A histidine stands where a loop of the target, rich in arginine, threonine and glycine, runs into a β-strand. Its ring can both share hydrogen bonds and pack against other side chains. The surrounding site combines strands, loops, charges and hydrophobic patches. It belongs to a VOC family protein from a Thermoleophilia bacterium, and the sequence used here may be just one domain.

The target sequence is: MSHARGRILSGVVDHVGIRVADLPASRRLYEAALAELGFSVQSEGEFEGDAYVLIGRDGGDDFALHSVGTKAGRDRVTTGAHIAFVASDDGAVERWHAAAVRHGATDNGAPGLRPEYSGRYFAAFVLDLDGNNVEAVFQR

The starting design, an 88-residue minibinder, is: MRVEVRMDEEDMEEFIARLARELGVPEEFFSFPPDEKIRRLELIFYEGGSLDFYIETPEGVYVFEVRVKPEARERVRRMLEEAERRSR

Folding the sequences together gives this model.
């Protein structure tokens, strides 16, 4: 059975965060792309001097972008991660991909069916500004 | 709690896959470039449910944070304790 990959709120995890090298640039990318999936910036601020942006729906904090900082454990950029977001339909996947590429992401798999995952798996992939593989997926 | 996991590459991949299943996330959630060996894996599990991953490879450090829901925290804690025992 194919599992919807990278659903932020599936299972027993209700929040995912990554650290980015250029928070303003990454915010522009993720805010624009995730808007096509119904997400928006819900809050932003600083924690111990390191900036963050929270993205979710209806006051949620499903996804976080954190700036790199100088304190141990917060001075490393997240790279190489695979994060998938659930889309509402094929069109949302297509719009998400176009918005991400328009805002600096690198195409890493054009919108289309992925029969190797399941017969109803429609997805697109980009690399974000730090080299993470980011996916939007709709399972028909 | 803080756990430094010391396992060979195959056992490390199995541990990560098992952790992904326990958290209910895809195994690919914890991807890294396929040609890299994990030099160091450190996990920090906080009282509030935050779980930080530090995956060190020759190409860099892969850092993730997740928040574990209350109903799963004891299972995750026990899994980390087992990994610590296997690493010592």
């Amino acid at each position: 059975m194919s599992h919807a990959r990278g659903r932020i709120l599936s299972g027993v995890v209700d929040h995912v965060g990554i650290r980015v090298a250029d928070l303003p640039a990454s915010r522009r990318l993720y805010e624009a792309a995730l808007a096509e999936l119904g997400f928006s910036v819900q809050s932003e601020g600083e924690f111990e001097g390191d900036a963050y942006v929270l993205i979710g729906r209806d006051g949620g904090d499903d996804f976080a972008l954190h700036s790199v900082g100088t304190k141990a454990g917060r001075d490393r950029v997240t790279t190489g991660a695979h994060i998938a977001f659930v889309a509402s339909d094929d069109g949302a996947v297509e719009r998400w991909h176009a918005a991400a590429v328009r805002h600096g992401a690198t195409d890493n798999g054009a919108p289309g069916l992925r029969p190797e995952y399941s017969g109803r798996y429609f997805a697109a992939f980009v690399l974000d500004l730090d080299g993470n593989n980011v996916e939007a997926v709709f399972q028909r | 709690m803080r756990v430094e996991v010391r396992m060979d590459e195959e056992d490390m991949e199995e541990f990560i896959a098992r952790l992904a299943r326990e958290l209910g996330v895809p195994e690919e959630f914890f991807s890294f470039p396929p040609d890299e060996k994990i030099r160091r894996l450190e996990l920090i599990f906080y009282e509030g449910g935050s779980l930080d991953f530090y995956i060190e490879t020759p190409e860099g450090v892969y850092v993730f944070e997740v928040r574990v829901k209350p109903e799963a925290r004891e299972r995750v804690r026990r899994m980390l304790e087992e990994a610590e025992r296997r690493s010592r």

All the structures and binding effects described here come from computation, not from experiments at the bench. A script picks the swaps, and each variant is built on, and compared with, the best design so far, called the current lead. Swapped residues always belong to the binder.

## Variant 1: Aromatic swaps in a loop

Pro26→Phe + Phe29→Tyr alters a binder loop. The starting design has no reliable placement on the target, so neither old residue has known contacts.

Predicted binding is essentially unchanged. The variant cannot be placed reliably either, and the starting design remains the current lead.

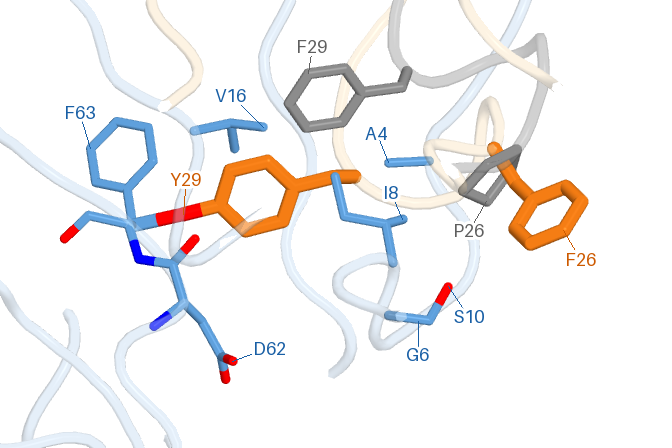
Pro26→Phe + Phe29→Tyr near target Ile8, Ser10 and Val16, with the old binder overlaid on the new pose, old side chains gray, new ones orange and target residues blue. Throughout, dashed lines are the polar contacts of just the one model drawn; the discussion ignores those that don't recur across predictions.

## Variant 2: Serine at 62

Tyr62→Ser replaces a bulky ring on the binder's fourth strand, again with no dependable contacts to go on.

This swap is predicted to stabilize the complex greatly, and the variant becomes the current lead. Ser62 packs against target Thr79 and hydrogen-bonds to its backbone. A short polar side chain may let the strand settle beside this loop, where it now pairs with the target's strand from Asp14 to Gly17.

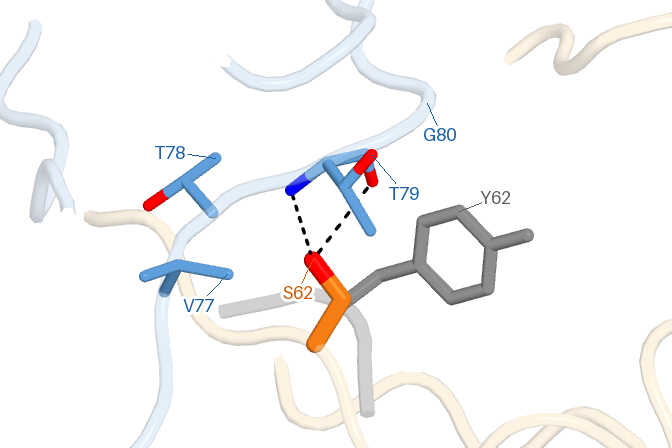
Tyr62→Ser beside target Val77, Thr78, Thr79 and Gly80.

## Variant 3: Serine at 23

Leu23→Ser falls in the binder's first helix. The leucine rests against target Val12 and Val13 and shares a backbone hydrogen bond with Val12.

The variant is expected to be a much weaker binder and is dropped. It has no trustworthy pose. Serine can offer the same backbone, so the likely problem is the loss of hydrophobic cover for the valines.

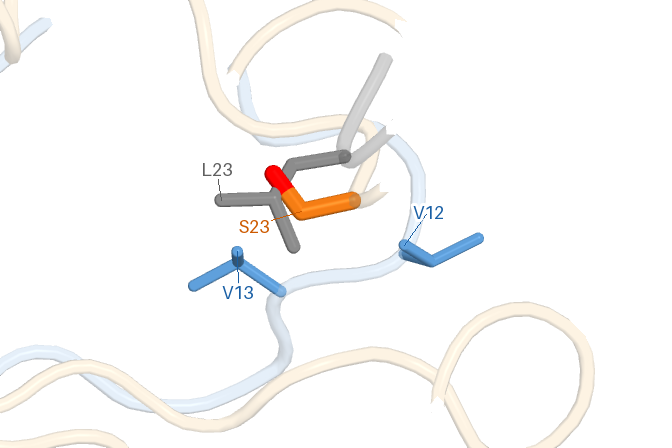
Leu23→Ser overlaid on the lead's pose, near target Val12 and Val13.

## Variant 4: Lysines on the fourth strand

Next is Ser62→Lys + Arg67→Lys. Ser62 holds the backbone of target Thr79. Arg67 packs and pairs its backbone with target Asp14 and His15, and forms salt bridges to Asp14 and Asp61.

Together the swaps are predicted to destabilize the complex severely, and no clear pose survives. Lysine keeps arginine's charge but lacks its broad, forked tip, which may matter for bridging aspartates. The long side chain at 62 could also be responsible.

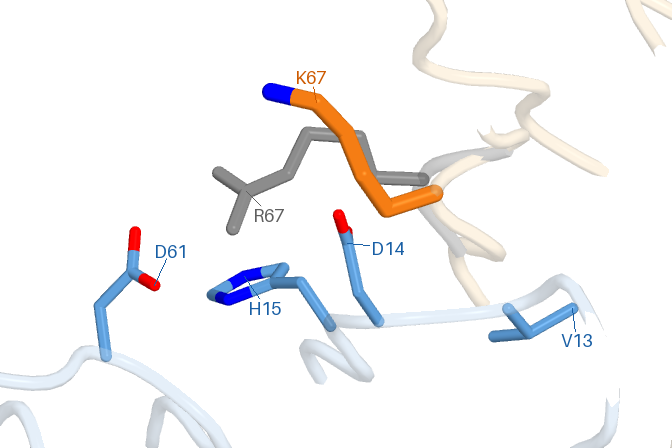
Arg67→Lys overlaid on the lead's pose, near target Asp14, His15 and Asp61.

## Variant 5: The end of the first helix

Leu23→Asn + Gly24→Arg changes the leucine on target Val12 and Val13, along with a loop glycine that grazes target Ser10 and Gly11.

A far weaker binder is expected, and its placement becomes uncertain. Asparagine is close to leucine in size but polar, which fits a need for hydrophobic contact here. Replacing glycine may also strain the turn out of the helix.

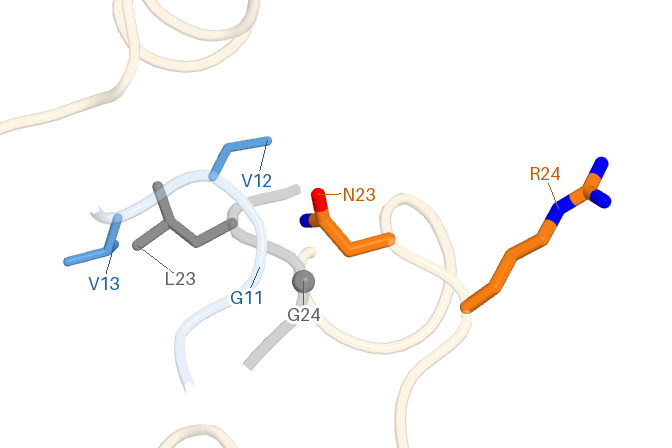
Leu23→Asn + Gly24→Arg overlaid on the lead's pose, near target Gly11, Val12 and Val13.

## Variant 6: Serine at 69

Lys69→Ser shortens a loop residue just past the fourth strand. The lysine hydrogen-bonds to the backbone of target Gly11, pairs its own backbone with Val12, and lies against Val12 and Asp14.

The swap is predicted to destabilize the complex sharply, leaving no dependable pose. Serine probably lacks the reach to cover this surface, and it removes a positive charge near Asp14.

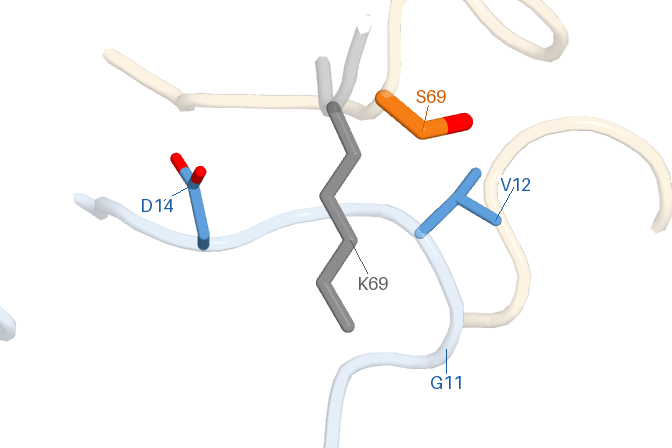
Lys69→Ser overlaid on the lead's pose, near target Gly11, Val12 and Asp14.

## Variant 7: Isoleucine at 64

Phe64→Ile trades a ring for a branched side chain on the fourth strand, where phenylalanine touches target Thr78 and Ala81.

The predicted stability of the complex holds level, so the current lead stays. Ile64 sits against target Val16 and Ile18 instead, and binder Phe32 picks up target Thr79. One hydrophobic fit seems to substitute for another.

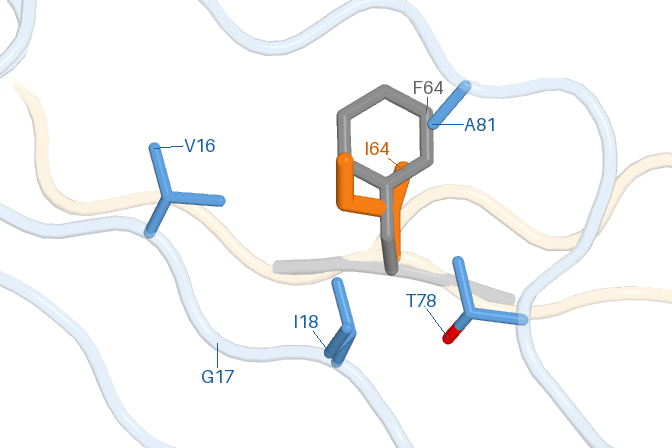
Phe64→Ile among target Val16, Ile18, Thr78 and Ala81.

## Variant 8: Phenylalanine at 63

Val63→Phe enlarges the neighboring residue, which leans on target Arg76 and hydrogen-bonds through its backbone to Thr78.

The variant is expected to bind about as well as the current lead and is not kept. Its ring lies against target Arg19 while the bond to Thr78 persists. New hydrogen bonds, including binder Glu65 to target His15, bring no evident benefit.

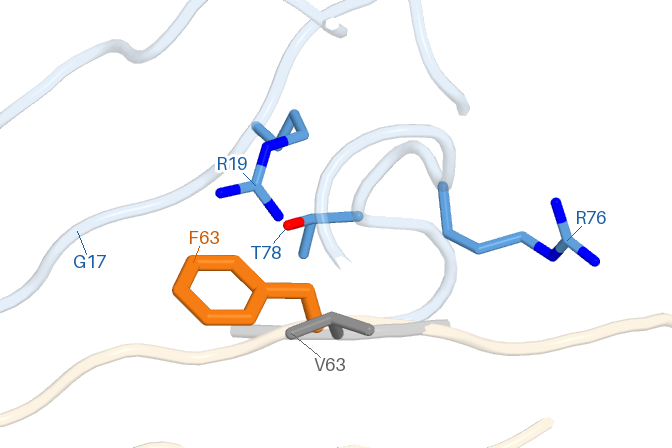
Val63→Phe near target Arg19, Arg76 and Thr78.

## Variant 9: Positions 64, 66 and 67

Phe64→Ser + Val66→Glu + Arg67→Tyr rewrites much of the fourth strand. Phe64 contacts target Thr78 and Ala81, Val66 contacts Val13, and Arg67 bridges Asp14 and Asp61.

The prediction is a heavily destabilized complex with no settled pose. Hydrophobic side chains turn polar, and the strand gains a negative charge while losing a positive one near the aspartates. Any of these could be costly.

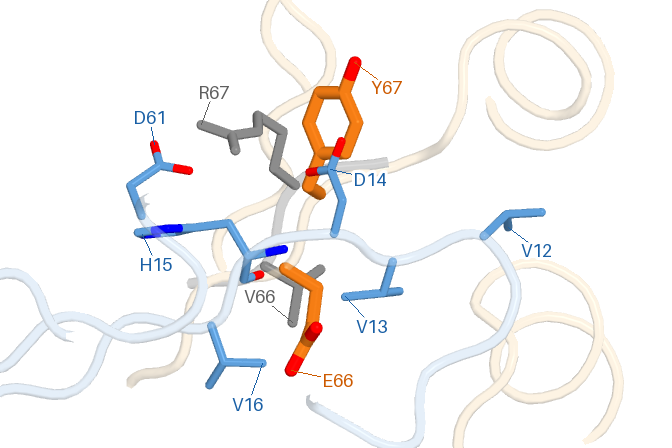
Val66→Glu + Arg67→Tyr overlaid on the lead's pose, near target Val13, Asp14 and Asp61.

## Variant 10: The loop after the first helix

In Phe29→Gln + Phe32→Ala + Pro33→Ala, the phenylalanines start out against target Val16 and Gly80, respectively. The proline has no consistent target contact.

This variant is expected to be a weaker binder. Gln29 only brushes target His82, Ala32 hardly reaches Gly80, and Ala33 stays clear of the target. Lost aromatic packing is a plausible cause, though removing proline may also loosen the loop.

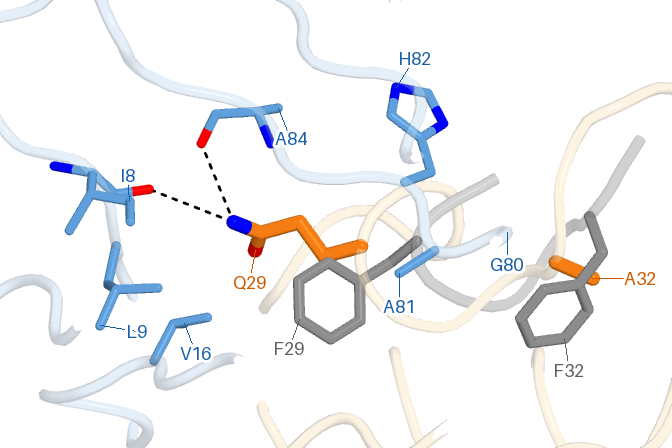
Phe29→Gln + Phe32→Ala near target Val16, Gly80 and His82.

## Variant 11: Positions 22, 65 and 67

Glu22→Ile + Glu65→Leu + Arg67→Ala replaces charged residues with nonpolar ones. Glu22 skims target Val12, Glu65 pairs its backbone with Gly17, and Arg67 holds Asp14 and Asp61.

A large destabilization is predicted, and the binder can no longer be placed with confidence. Suspicion again falls on losing Arg67, although it has only been changed alongside other residues.

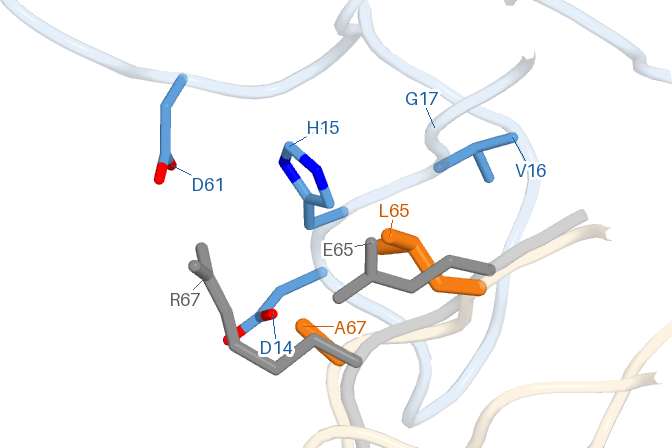
Glu65→Leu + Arg67→Ala overlaid on the lead's pose, near target Asp14, Gly17 and Asp61.

## Variant 12: Aspartate at 28

Glu28→Asp removes one carbon from an acidic loop residue that rests against target His82.

The swap is predicted to stabilize the complex, making this the current lead. Asp28 keeps the packing and adds a hydrogen bond to His82. Binder Pro26 and the backbone of Phe29 also engage that histidine, while binder Phe64 takes over target Val16 from Phe29. The shorter acid seems to draw the loop in around His82.

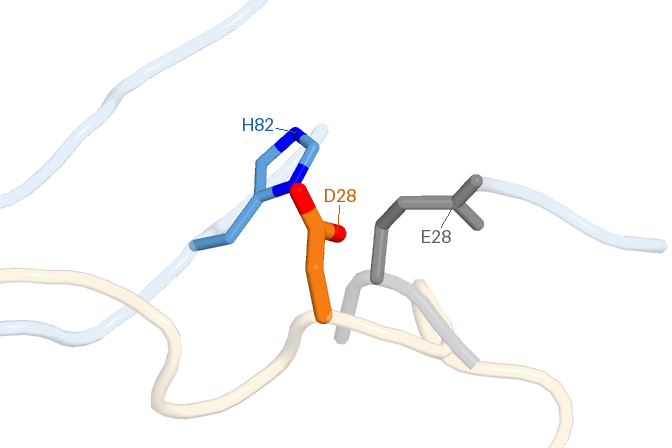
Glu28→Asp beside target His82.

## Variant 13: Tyrosine at 62

Ser62→Tyr restores the original residue in place of the serine bonded to target Thr79's backbone.

Weaker binding is expected, so serine stays. Tyrosine touches Thr79 without the hydrogen bond, and binder Val63 loses contact with target Arg76. In this setting, the ring apparently fits the loop less well.

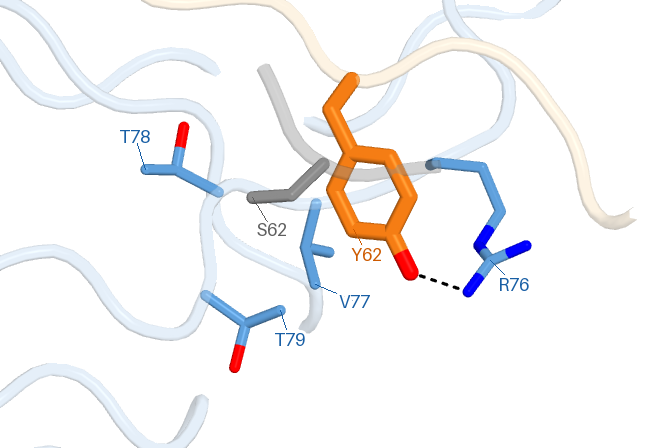
Ser62→Tyr beside target Arg76, Val77, Thr78 and Thr79.

## Variant 14: Positions 23 and 54

Leu23→Ile + Tyr54→Pro alters the first helix and third strand. Leu23 now contacts target Val13 and hydrogen-bonds through its backbone to Ser10, while Tyr54 just grazes Gly73.

The pair is predicted to destabilize the complex drastically, with no reliable pose. Proline lacks a backbone NH and may disrupt the binder's sheet. Isoleucine, though hydrophobic, branches closer to the backbone than leucine and could also fit poorly.

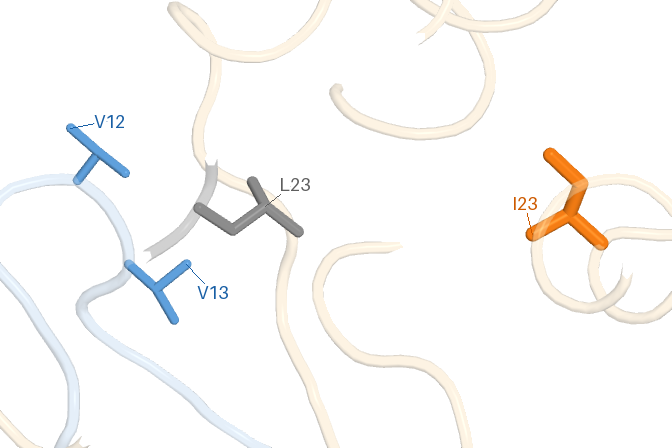
Leu23→Ile overlaid on the lead's pose, near target Val12 and Val13.

## Variant 15: Positions 31, 64 and 65

Ser31→Gly + Phe64→Ile + Glu65→Asp shrinks each side chain. Loop residue Ser31 brushes target Gly80, Phe64 contacts Val16, Ile18, Thr78, Ala81 and Ile83, and Glu65 packs and pairs its backbone with Gly17.

The result is expected to be a stronger binder, and all three swaps enter the current lead. Gly31 skims Gly80 and Ala81, Ile64 keeps Val16, Ile18 and Thr78, and Asp65 holds Gly17 as before. Binder Phe29 regains target Val16, perhaps because there is more room. Phe64→Ile alone was neutral earlier, and no single swap can take the credit.

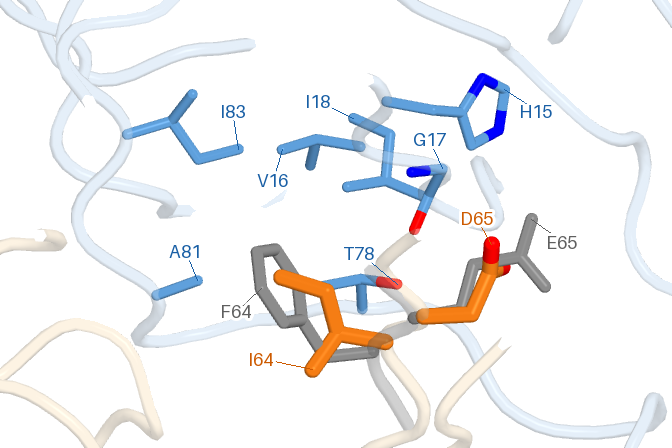
Phe64→Ile + Glu65→Asp near target Val16, Gly17, Ile18 and Thr78.

## Variant 16: Leucine at 29

Phe29→Leu puts a smaller hydrophobic side chain in place of the ring lying on target Val16.

This is predicted to destabilize the complex and is set aside. Leu29 contacts target Ile83 and pairs its backbone with His82, but leaves Val16, and binder Pro26 slips off His82. The ring's reach probably helps position the whole loop.

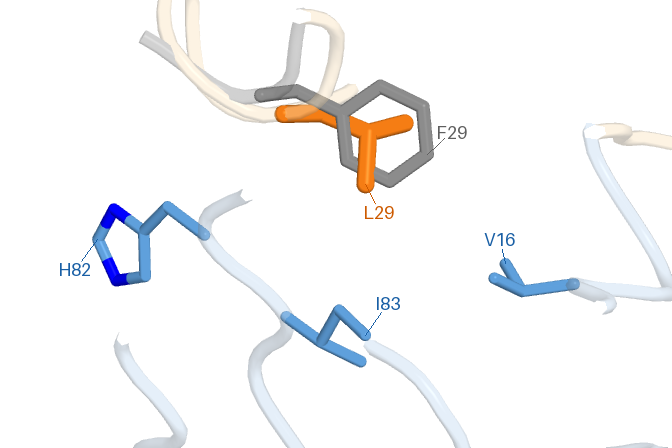
Phe29→Leu near target Val16, His82 and Ile83.

## Variant 17: Positions 54 and 68

Tyr54→Ala + Val68→Ile changes the third and fourth strands. Tyr54 now lies against target Gly73, and Val68 makes glancing contact with Val12.

Stronger binding is expected, and the current lead takes both swaps. Ala54 has no lasting target contact and Ile68 still only grazes Val12, so their own contacts do not explain the gain. Elsewhere, binder Glu36 forms a salt bridge and Thr57 a hydrogen bond with target Arg76, Leu23 regains Val12, and Ser62 releases its bond to Thr79. Removing the ring may let the target's loop sit differently.

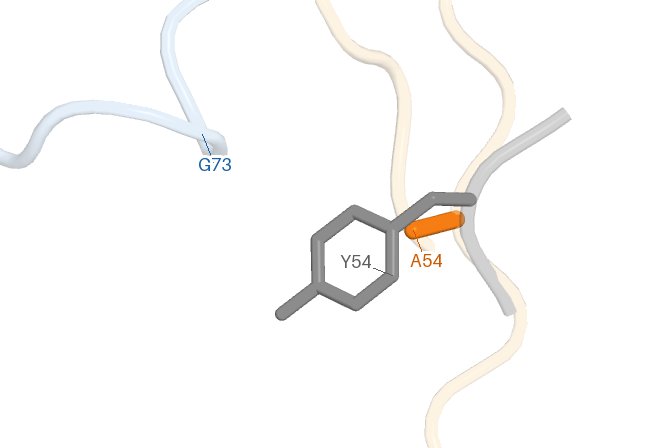
Tyr54→Ala near target Gly73.

## Variant 18: Tyrosine at 62 in a new setting

Ser62→Tyr now replaces a serine that rests on target Arg76 and hydrogen-bonds to the backbone of Val77.

The swap is predicted to leave the complex about as stable, and serine is retained. Tyr62 packs against Arg76 and Thr79, perhaps offsetting the lost bonds from binder Glu36 and Thr57 to Arg76. Serine's advantage appears to depend on its surroundings.

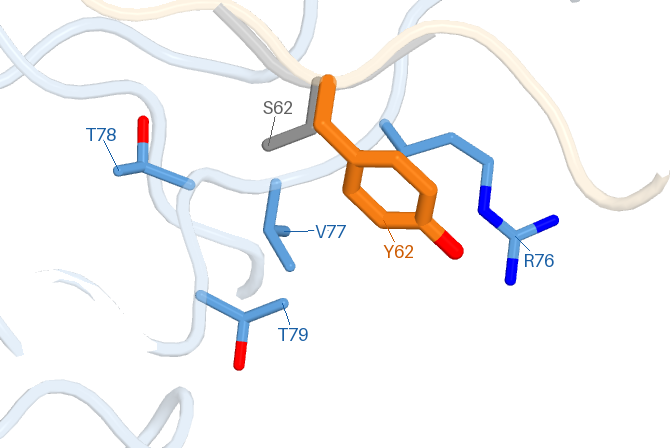
Ser62→Tyr beside target Arg76, Val77, Thr78 and Thr79.

## Variant 19: Leucine at 29 in a new setting

Phe29→Leu now replaces a ring that contacts both target Val16 and Ile83, with its backbone paired to His82.

This time a much weaker binder is expected. Leu29 makes only faint contact with Val16, Ala81, His82 and Ile83, and binder Ser62 shifts away from target Arg76. As before, leucine seems too small to span the patch.

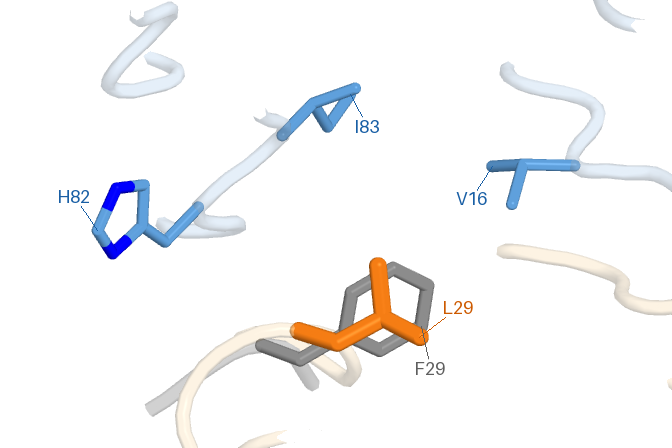
Phe29→Leu near target Val16, His82 and Ile83.

## What the target asks of a binder

The best design overall is variant 17, carrying Glu28→Asp + Ser31→Gly + Tyr54→Ala + Tyr62→Ser + Phe64→Ile + Glu65→Asp + Val68→Ile. It has a confidently modelled interface and is expected to be a far stronger binder than the start.

Its sequence is: MRVEVRMDEEDMEEFIARLARELGVPEDFFGFPPDEKIRRLELIFYEGGSLDFAIETPEGVSVIDVRIKPEARERVRRMLEEAERRSR

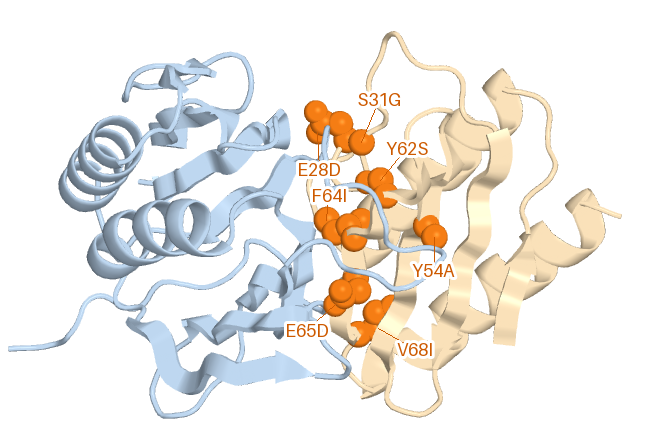
The final complex, with the target pale blue, the binder pale orange and side chains that differ from the start as orange spheres.

The predictions favor a binder strand that pairs with target Asp14, His15 and Gly17, supported by hydrophobic side chains. Leu23 and Val66 cover the target's Val12–Val13 patch, Phe29 spans Val16 and Ile83, and position 64 accepts isoleucine or phenylalanine.

Around that core, they favor matched polar partners: a short acid at 28 for target His82, and a long lysine at 69 beside Gly11 and Asp14. Arg67 bridges target Asp14 and Asp61, though its role is never isolated. In the final model, binder Glu36, Asp52 and Asp65 meet target Arg76, Arg74 and Arg19, respectively. Serine at 62 is predicted to match or beat tyrosine in every setting tried.

The predictions argue against polar residues at 23, a smaller side chain at 29 and serine at 69. With less certainty, they also discourage replacing Arg67 or putting proline in the third strand.